Scientist: This site on a Helicobacter acylphosphatase mixes exposed hydrophobic side chains with many acidic ones, along strands and adjoining loops. How does a nanobody cover the greasy parts without stranding charges away from water?

The target sequence is: MTYHILATGKVQGVGFRNMTERLAKLLNLKGTVQNLENGQVEIYINADEKDLESLKASLFEGNSKSRLDKLDCKVIDDIDFEDFVVLR

The starting nanobody is: EVQLVESGGGLVQPGGSLRLSCAASGRTSSIQSMAWFRQAPGQEREFVAGILWEGGLTLYADSVRGRFTNSRDNSKNTLYLQMNSLRAEDTAVYYCAANDTDRIYPVITGEGDTYWGQGTLVTVSS

A model of the two together, with the target as the first chain:
């Protein structure tokens, strides 16, 4: 499945995108992570439900600098990503 | 501005192959992504394949996965779509699109300030 995820909180300028990339690669997930102008982080990810829940749990644990307040997740029409990429 | 010209469309039998080209000209240095869309008669235009300059990321609609390959000529600002194992449901006008952003949403929907070509017709019929 393909998930569209919006992360809300202290998630920009705190290494959140790089953490997301590391977690996605550990779980062998493909997709993207990108900062939005409104302060959110946007994630597209190819995952099953089990791997999505693992990713979400790790993102909420966070790093020493980030604070994740909310993840809005929804299923979208399937788009196949060939790699995981941090977008600027 | 950016101009896009598609070529390579035609009539092909089911199971056959075609290669589409999209040549970009004008202010091409601002392009951050290019994509192929298609529109069959009476249907909404739909995403087929995309490529982001950032990371060289390619992405495909599920319906064409494993049959179509999107690629780019490094020196000519030309996007290619290699279409293999063609089916009747692939019949459509194929459009090239370009964006000056690498946001996923404009790439997969064609919304926003997208540049479009004129389209090239692909007909898959016996």
């Amino acid at each position: 499945m393909t998930y569209h995820i919006l992360a809300t909180g202290k998630v920009q300028g705190v290494g959140f995108r790089n953490m997301t990339e590391r977690l996605a690669k550990l779980l062998n997930l493909k997709g993207t992570v990108q900062n939005l102008e409104n302060g959110q982080v946007e994630i597209y990810i190819n995952a099953d439900e089990k791997d999505l829940e693992s990713l979400k749990a790790s993102l909420f644990e966070g790093n020493s600098k980030s604070r994740l307040d909310k993840l809005d997740c929804k299923v979208i029409d399937d788009i196949d990503f060939e790699d995981f990429v941090v977008l600027r | 501005e950016v101009q896009l010209v598609e070529s390579g469309g035609g009539l092909v039998q089911p199971g056959g192959s075609l290669r589409l080209s999209c040549a970009a000209s004008g202010r091409t240095s601002s392009i951050q992504s290019m994509a192929w869309f298609r529109q069959a008669p009476g249907q909404e235009r739909e995403f087929v394949a995309g490529i982001l300059w950032e990371g060289g990321l390619t992405l495909y609609a599920d319906s064409v996965r494993g049959r179509f390959t999107n690629s780019r000529d490094n020196s000519k600002n030309t996007l290619y779509l290699q279409m293999n194992s063609l089916r009747a449901e692939d019949t459509a006008v194929y459009y090239c699109a370009a964006n000056d952003t690498d946001r996923i949403y404009p790439v997969i929907t064609g919304e926003g300030d997208t540049y479009w070509g004129q389209g090239t017709l692909v007909t898959v019929s016996s």

Colleague: The structures and outcomes here are plausible model predictions, unverified by experiment. Numbering runs sequentially along each chain, without an antibody scheme. The binder's CDR2 and nearby framework lie along target residues Asp78 to Leu87, while CDR3 reaches the strands bearing Gln34, Glu42 and Tyr44. This design is our first reference.

Scientist: The first trial changes binder leucine 57 to serine, aspartate 102 to asparagine and tyrosine 105 to arginine. Does that sacrifice binding strength?

Colleague: No, predicted strength improves. In CDR2, Ser57 gives up leucine's packing on target Phe81, Asp83 and Val85. In CDR3, Asn102 keeps the hydrogen bond to target Gln34, and position 105 still only grazes target Tyr44. Binder Glu54 gains contacts with target Arg88, while binder Ile104 loses target Leu87. Less negative charge may suit this acidic surface, but no single change can be credited. All three enter the reference.

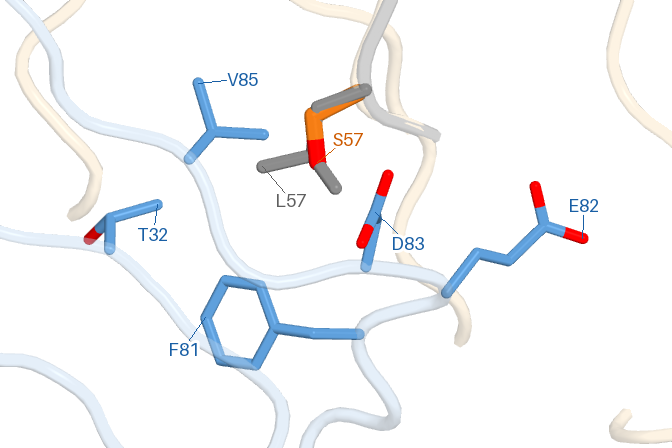
Leucine 57 to serine near target Phe81, Asp83 and Val85, with the old side chain gray, the new orange and the target blue. In every panel, a dashed line is a polar contact in that particular model; the text counts only contacts that most of the models share.

Scientist: With glycine 55 to aspartate, leucine 59 to valine and arginine 103 to methionine, would you call the binder stronger or weaker?

Colleague: Much weaker, as predicted, with no reliable placement on the target. Gly55 only brushes target Val85, but Leu59 rests on target Ile79 and Phe81, and Arg103 forms a salt bridge with target Glu42. Shortening one and neutralizing the other could each hurt.

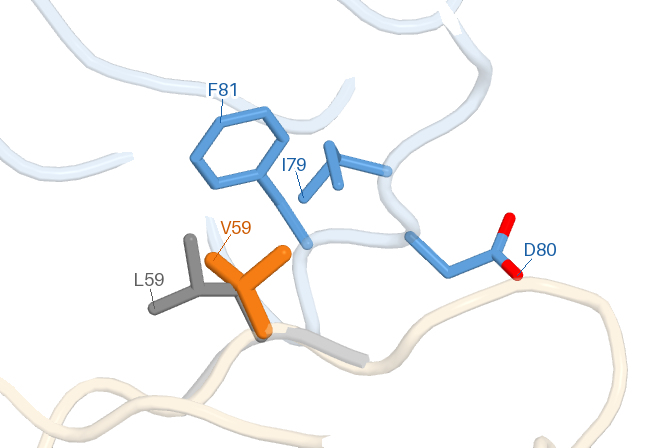
Leucine 59 to valine, overlaid on the reference pose near target Ile79 and Phe81.

Scientist: Does binding get worse or better with glutamate 54 to aspartate, serine 57 to threonine and isoleucine 108 to leucine?

Colleague: Far worse, most likely, and the pose becomes uncertain. Glu54 hydrogen-bonds to the backbone of target Arg88, Ser57 skims target Val85, and Ile108 contacts target Ile79. These conservative changes still alter reach and branching, though their effects cannot be separated.

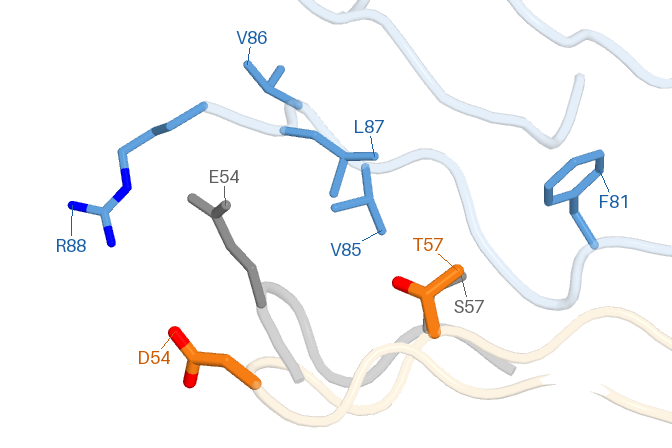
Glutamate 54 to aspartate and serine 57 to threonine, overlaid on the reference pose near target Val85 and Arg88.

Scientist: I'm deciding whether to order arginine 103 to glycine. Does it bind better or worse than the reference?

Colleague: Worse; predicted binding drops sharply, with no dependable pose. Glycine can neither pair with target Glu42 nor lie against target Leu36 as arginine does, and it may also loosen CDR3.

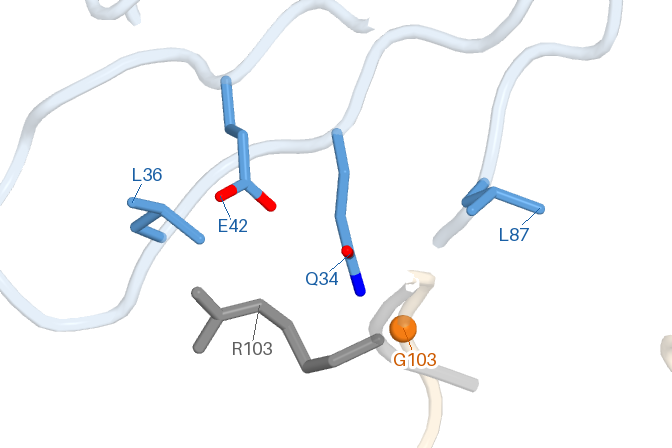
Arginine 103 to glycine near target Leu36 and Glu42.

Scientist: Is binding lower or higher after glutamate 54 to tyrosine, isoleucine 104 to methionine and isoleucine 108 to phenylalanine?

Colleague: Much lower in the model. Tyr54 loses glutamate's hold on target Leu87 and Arg88. Yet Met104 adds target Leu87 to its neighbors, Phe108 adds target Tyr44, and binder Asn102 gains a backbone hydrogen bond to target Gln34. More contact evidently need not mean a better fit.

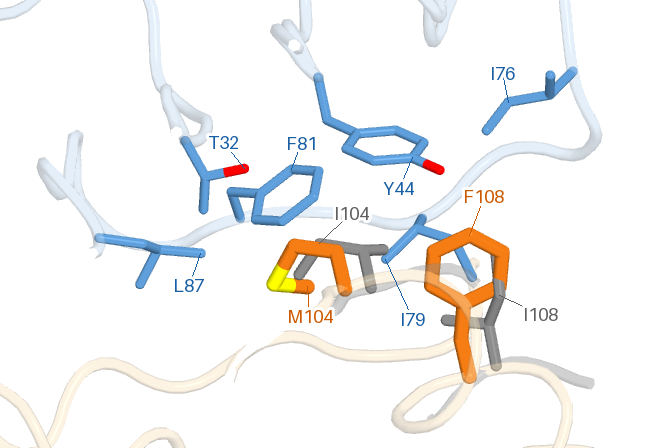
Isoleucine 104 to methionine and isoleucine 108 to phenylalanine near target Tyr44, Ile79 and Phe81.

Scientist: What is your best estimate for serine 57 to isoleucine, leucine 59 to glutamate and arginine 105 to glutamine?

Colleague: They greatly weaken binding, by this estimate, and leave the pose unresolved. Ser57 and Arg105 make only glancing contacts, so I suspect Glu59, which puts a charge where leucine covers target Ile79 and Phe81. The trial does not isolate it.

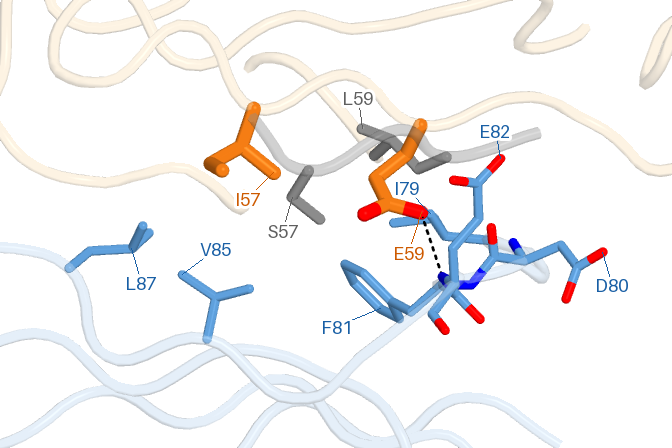
Leucine 59 to glutamate and serine 57 to isoleucine near target Ile79, Phe81 and Val85.

Scientist: Do serine 57 to arginine, arginine 103 to leucine and arginine 105 to proline sacrifice strength?

Colleague: Yes, a great deal of predicted strength, and no convincing pose remains. Leu103 cannot replace the salt bridge to target Glu42. Arg57 also adds bulk near target Val85, and Pro105 restricts the CDR3 backbone, so the cause may be shared.

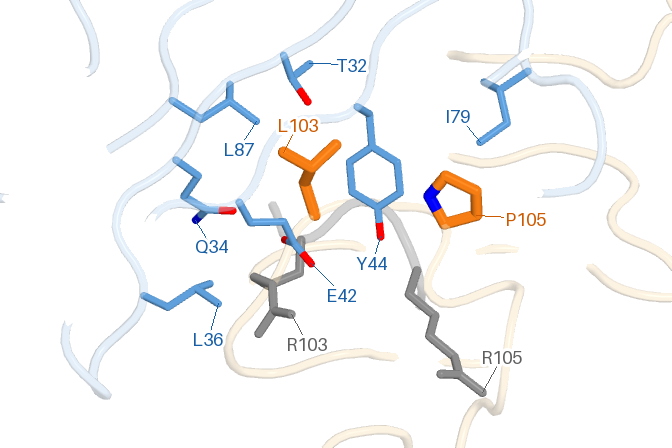
Arginine 103 to leucine and arginine 105 to proline near target Leu36, Glu42 and Tyr44.

Scientist: Would glutamate 54 to alanine make a stronger or weaker binder?

Colleague: Weaker, according to the prediction. Glutamate lies against target Leu87 and Arg88 and hydrogen-bonds to the latter's backbone. Alanine only grazes Leu87, presumably lacking both the reach and the acceptor.

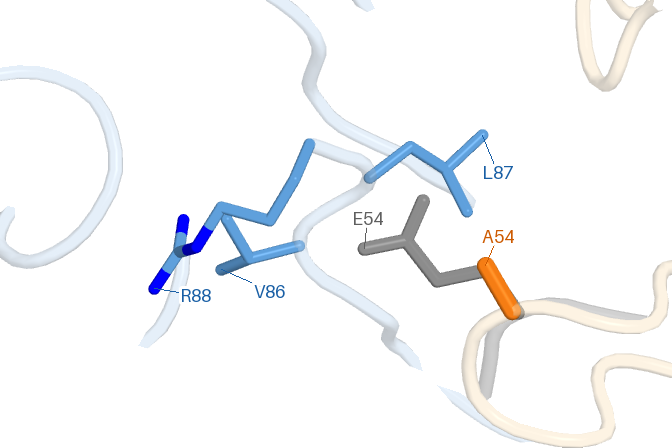
Glutamate 54 to alanine near target Leu87 and Arg88.

Scientist: Does binding get worse or better with isoleucine 104 to phenylalanine?

Colleague: Much worse, most likely; the model cannot place the binder with confidence. Ile104 nestles among target Thr32, Tyr44 and Phe81. A rigid ring is hydrophobic too, but probably the wrong size or shape.

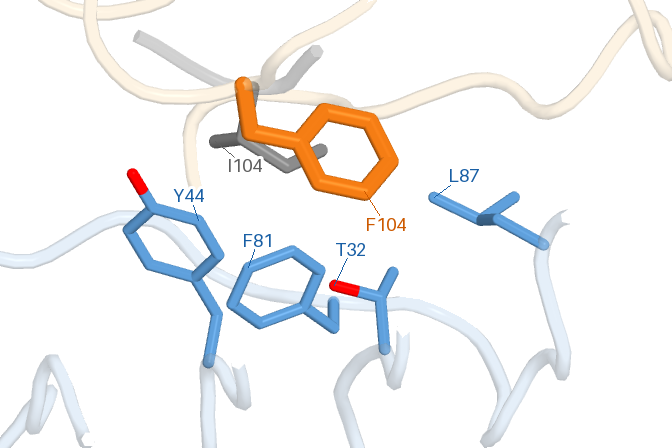
Isoleucine 104 to phenylalanine near target Thr32, Tyr44 and Phe81.

Scientist: If I order isoleucine 108 to alanine, should it bind better or worse?

Colleague: Worse; expected binding falls steeply, without a settled pose. Ile108 covers part of target Ile79, which a lone methyl group probably cannot do.

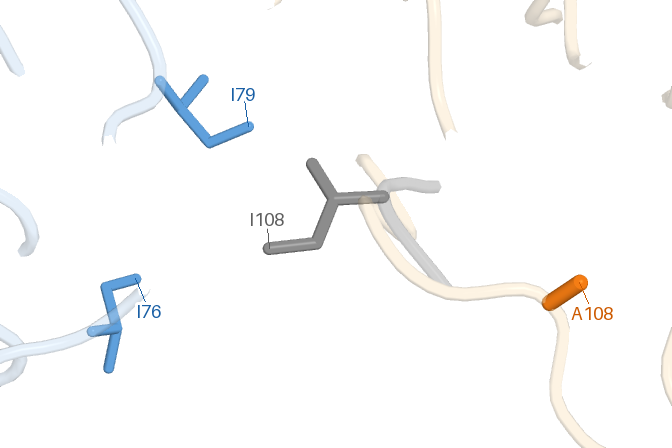
Isoleucine 108 to alanine, overlaid on the reference pose near target Ile76 and Ile79.

Scientist: Is binding lower or higher after leucine 59 to tryptophan, asparagine 102 to leucine and arginine 103 to glycine?

Colleague: Predicted binding is far lower, with no trustworthy pose. Trp59 may crowd target Ile79 and Phe81, and leucine's side chain cannot hydrogen-bond to target Gln34. But Gly103 is very damaging alone, so we learn little about the other two.

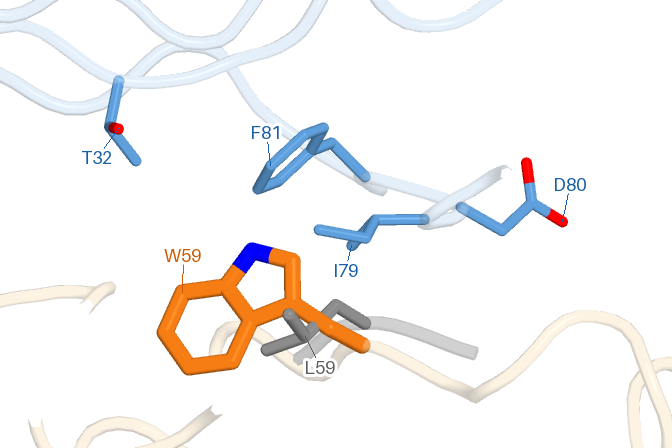
Leucine 59 to tryptophan near target Ile79 and Phe81.

Scientist: Would you estimate that glutamate 54 to valine strengthens, weakens or preserves binding?

Colleague: It weakens it severely, by this estimate, leaving the pose in doubt. Like alanine, valine cannot keep the hydrogen bond to target Arg88. Its branching might also disturb CDR2, explaining the larger loss.

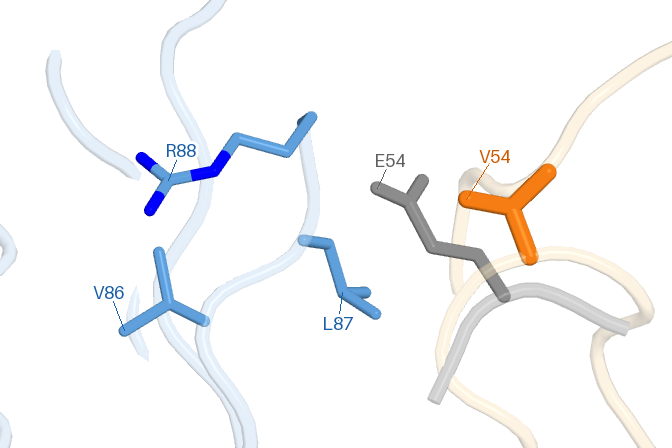
Glutamate 54 to valine near target Leu87 and Arg88.

Scientist: Does threonine 58 to isoleucine sacrifice strength?

Colleague: No, predicted strength is about the same. This CDR2 residue loses its side-chain hydrogen bond to target Glu82, but keeps their backbone pairing and gains contact with target Val85, perhaps an even trade. The reference keeps threonine.

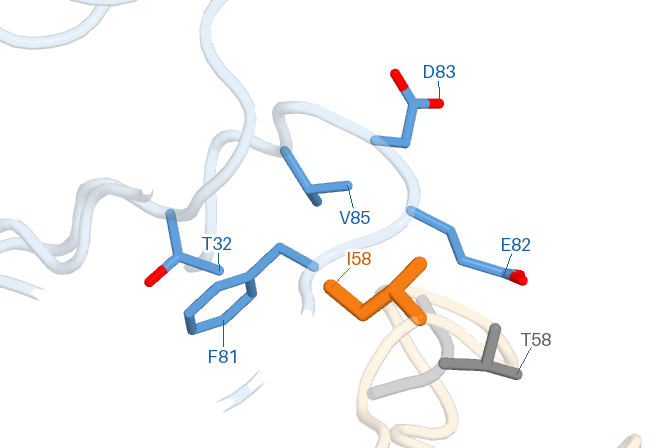
Threonine 58 to isoleucine near target Glu82 and Val85.

Scientist: Would you call glutamate 54 to arginine stronger or weaker?

Colleague: Far weaker in the model, which finds no secure pose. A positive charge replaces the acid beside target Arg88 and may be repelled, despite the target's many acidic residues.

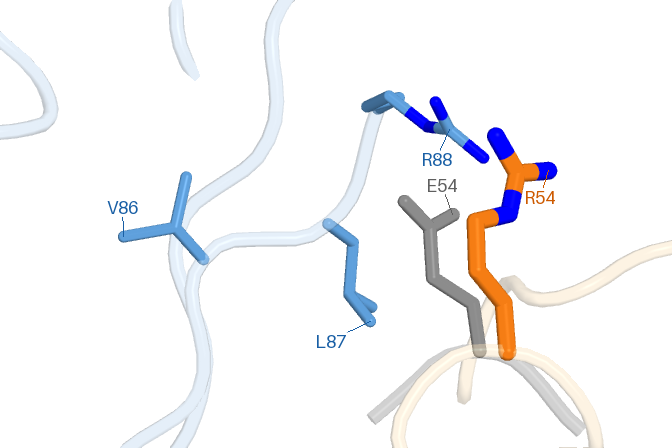
Glutamate 54 to arginine, overlaid on the reference pose near target Leu87 and Arg88.

Scientist: Does binding get worse or better with arginine 103 to serine?

Colleague: Much worse, most likely, and the placement is unreliable. Serine is polar but short and uncharged. Together with glycine, it suggests this position needs length for target Leu36 and charge for target Glu42.

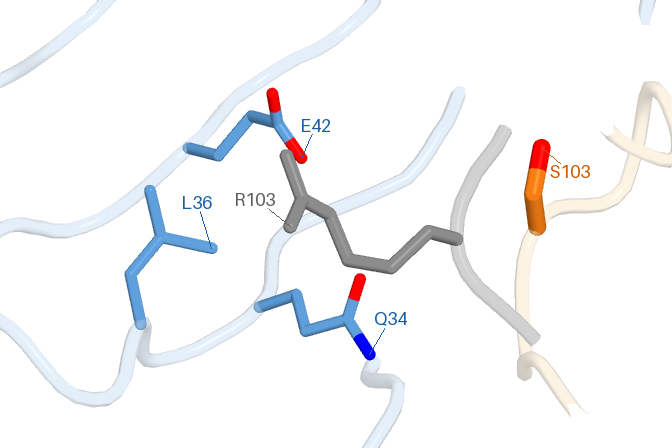
Arginine 103 to serine, overlaid on the reference pose near target Leu36 and Glu42.

Scientist: I'm considering ordering asparagine 102 to glutamate. Better or worse than the reference?

Colleague: Worse; modelled binding drops. Glu102 loses the hydrogen bond to target Gln34, and binder Glu54 loses its contacts with target Arg88. The longer side chain may simply fit poorly.

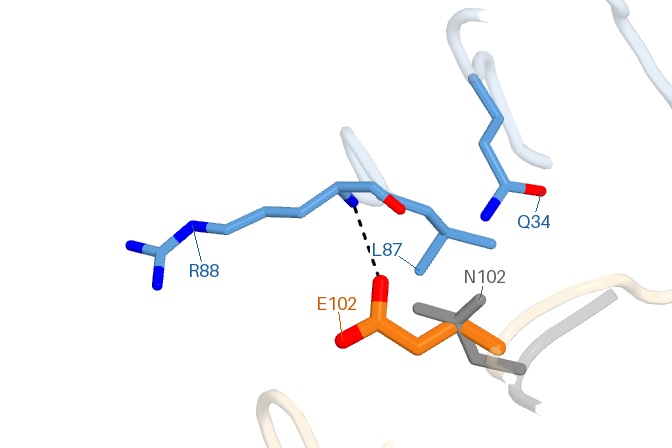
Asparagine 102 to glutamate near target Gln34, Leu87 and Arg88.

Scientist: Is binding lower or higher after valine 107 to isoleucine?

Colleague: Higher, as computed, although neither side chain steadily touches the target. Binder Ser57 gains a hydrogen bond to target Asp83 and binder Ile104 regains target Leu87, while binder Glu54 largely lets go of target Leu87 and Arg88. The extra carbon might adjust CDR3's shape, but the contacts give no clear explanation. Ile107 joins the reference.

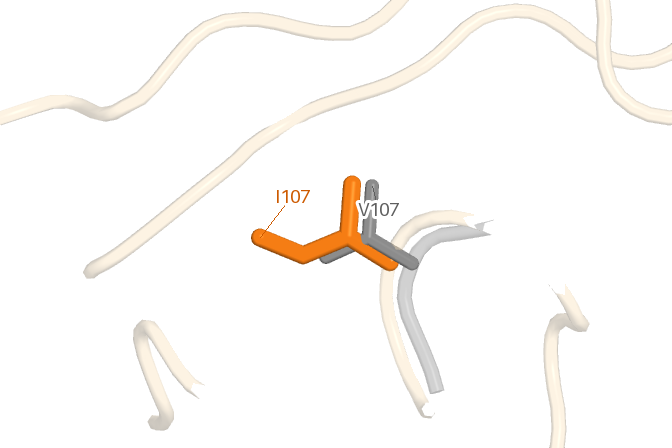
Valine 107 to isoleucine, with no target residue close enough to draw.

Scientist: What is your estimate for asparagine 102 to histidine?

Colleague: A large predicted weakening. Histidine keeps the hydrogen bond to target Gln34 and adds contact with target Leu87 and Arg88, so the contacts do not account for it. As with glutamate, size may be the problem.

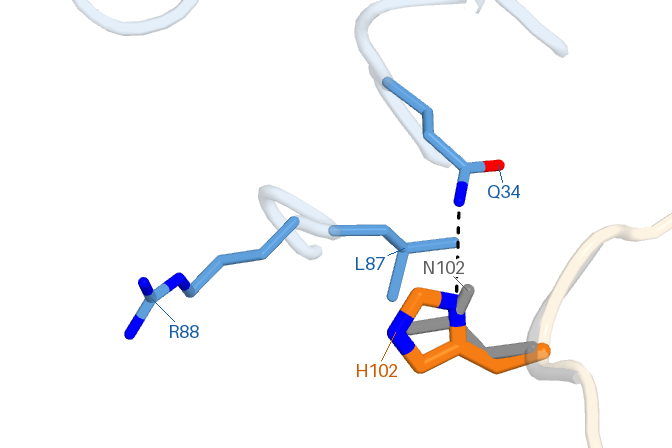
Asparagine 102 to histidine near target Gln34, Leu87 and Arg88.

Scientist: Do leucine 52 to glycine, glutamate 54 to aspartate and serine 57 to glutamate sacrifice strength?

Colleague: Yes, heavily, by prediction, and no clear pose emerges. Glu54 now only brushes target Arg88, but Gly52 removes packing on target Leu87, and Glu57 puts an acid where serine hydrogen-bonds to target Asp83. Any of the three could contribute.

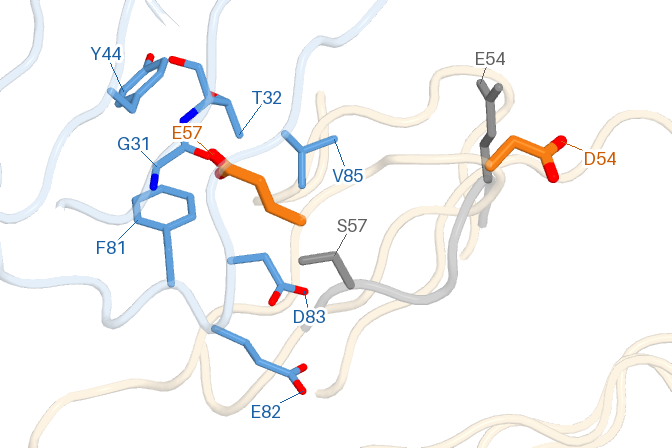
Serine 57 to glutamate and glutamate 54 to aspartate, overlaid on the reference pose near target Phe81, Asp83 and Val85.

Scientist: Which design is best overall?

Colleague: The one carrying Ser57, Asn102, Arg105 and Ile107, predicted to bind far better than the start, with a confidently modelled interface.

Its sequence is: EVQLVESGGGLVQPGGSLRLSCAASGRTSSIQSMAWFRQAPGQEREFVAGILWEGGSTLYADSVRGRFTNSRDNSKNTLYLQMNSLRAEDTAVYYCAANDTNRIRPIITGEGDTYWGQGTLVTVSS

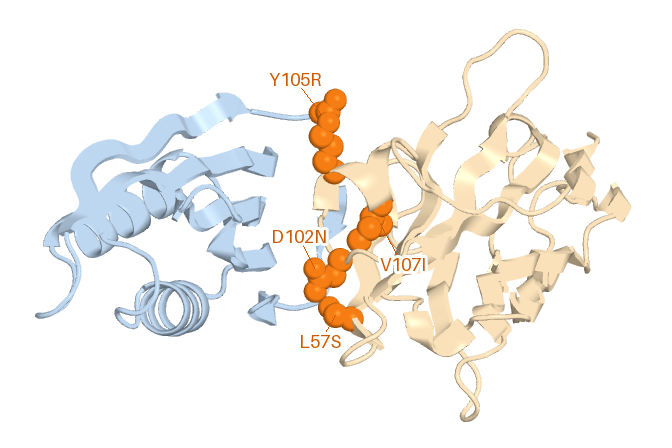
The final complex, with the target pale blue, the binder pale orange and side chains differing from the start as orange spheres.

Scientist: What does this target want from a binder?

Colleague: The predictions favor fitted aliphatic side chains: binder Ile104 among target Thr32, Tyr44, Phe81 and Leu87, and binder Ile108 on target Ile79. Binder Leu52 and Leu59 extend that cover, though neither is varied alone. Around them, binder Arg103 pairs with target Glu42, and compact, polar Asn102 and Ser57 hydrogen-bond to target Gln34 and Asp83. Binder Thr58 and Tyr60 supply backbone bonds to target Glu82 and Asp80, and framework Arg65 forms a salt bridge with Asp80.

They also favor binder Ile107 and Glu54, despite their scant final contact. Position 58 tolerates isoleucine, but the predictions argue against a ring at 104, a larger residue at 102, a positive charge at 54, and trimming 103 or 108.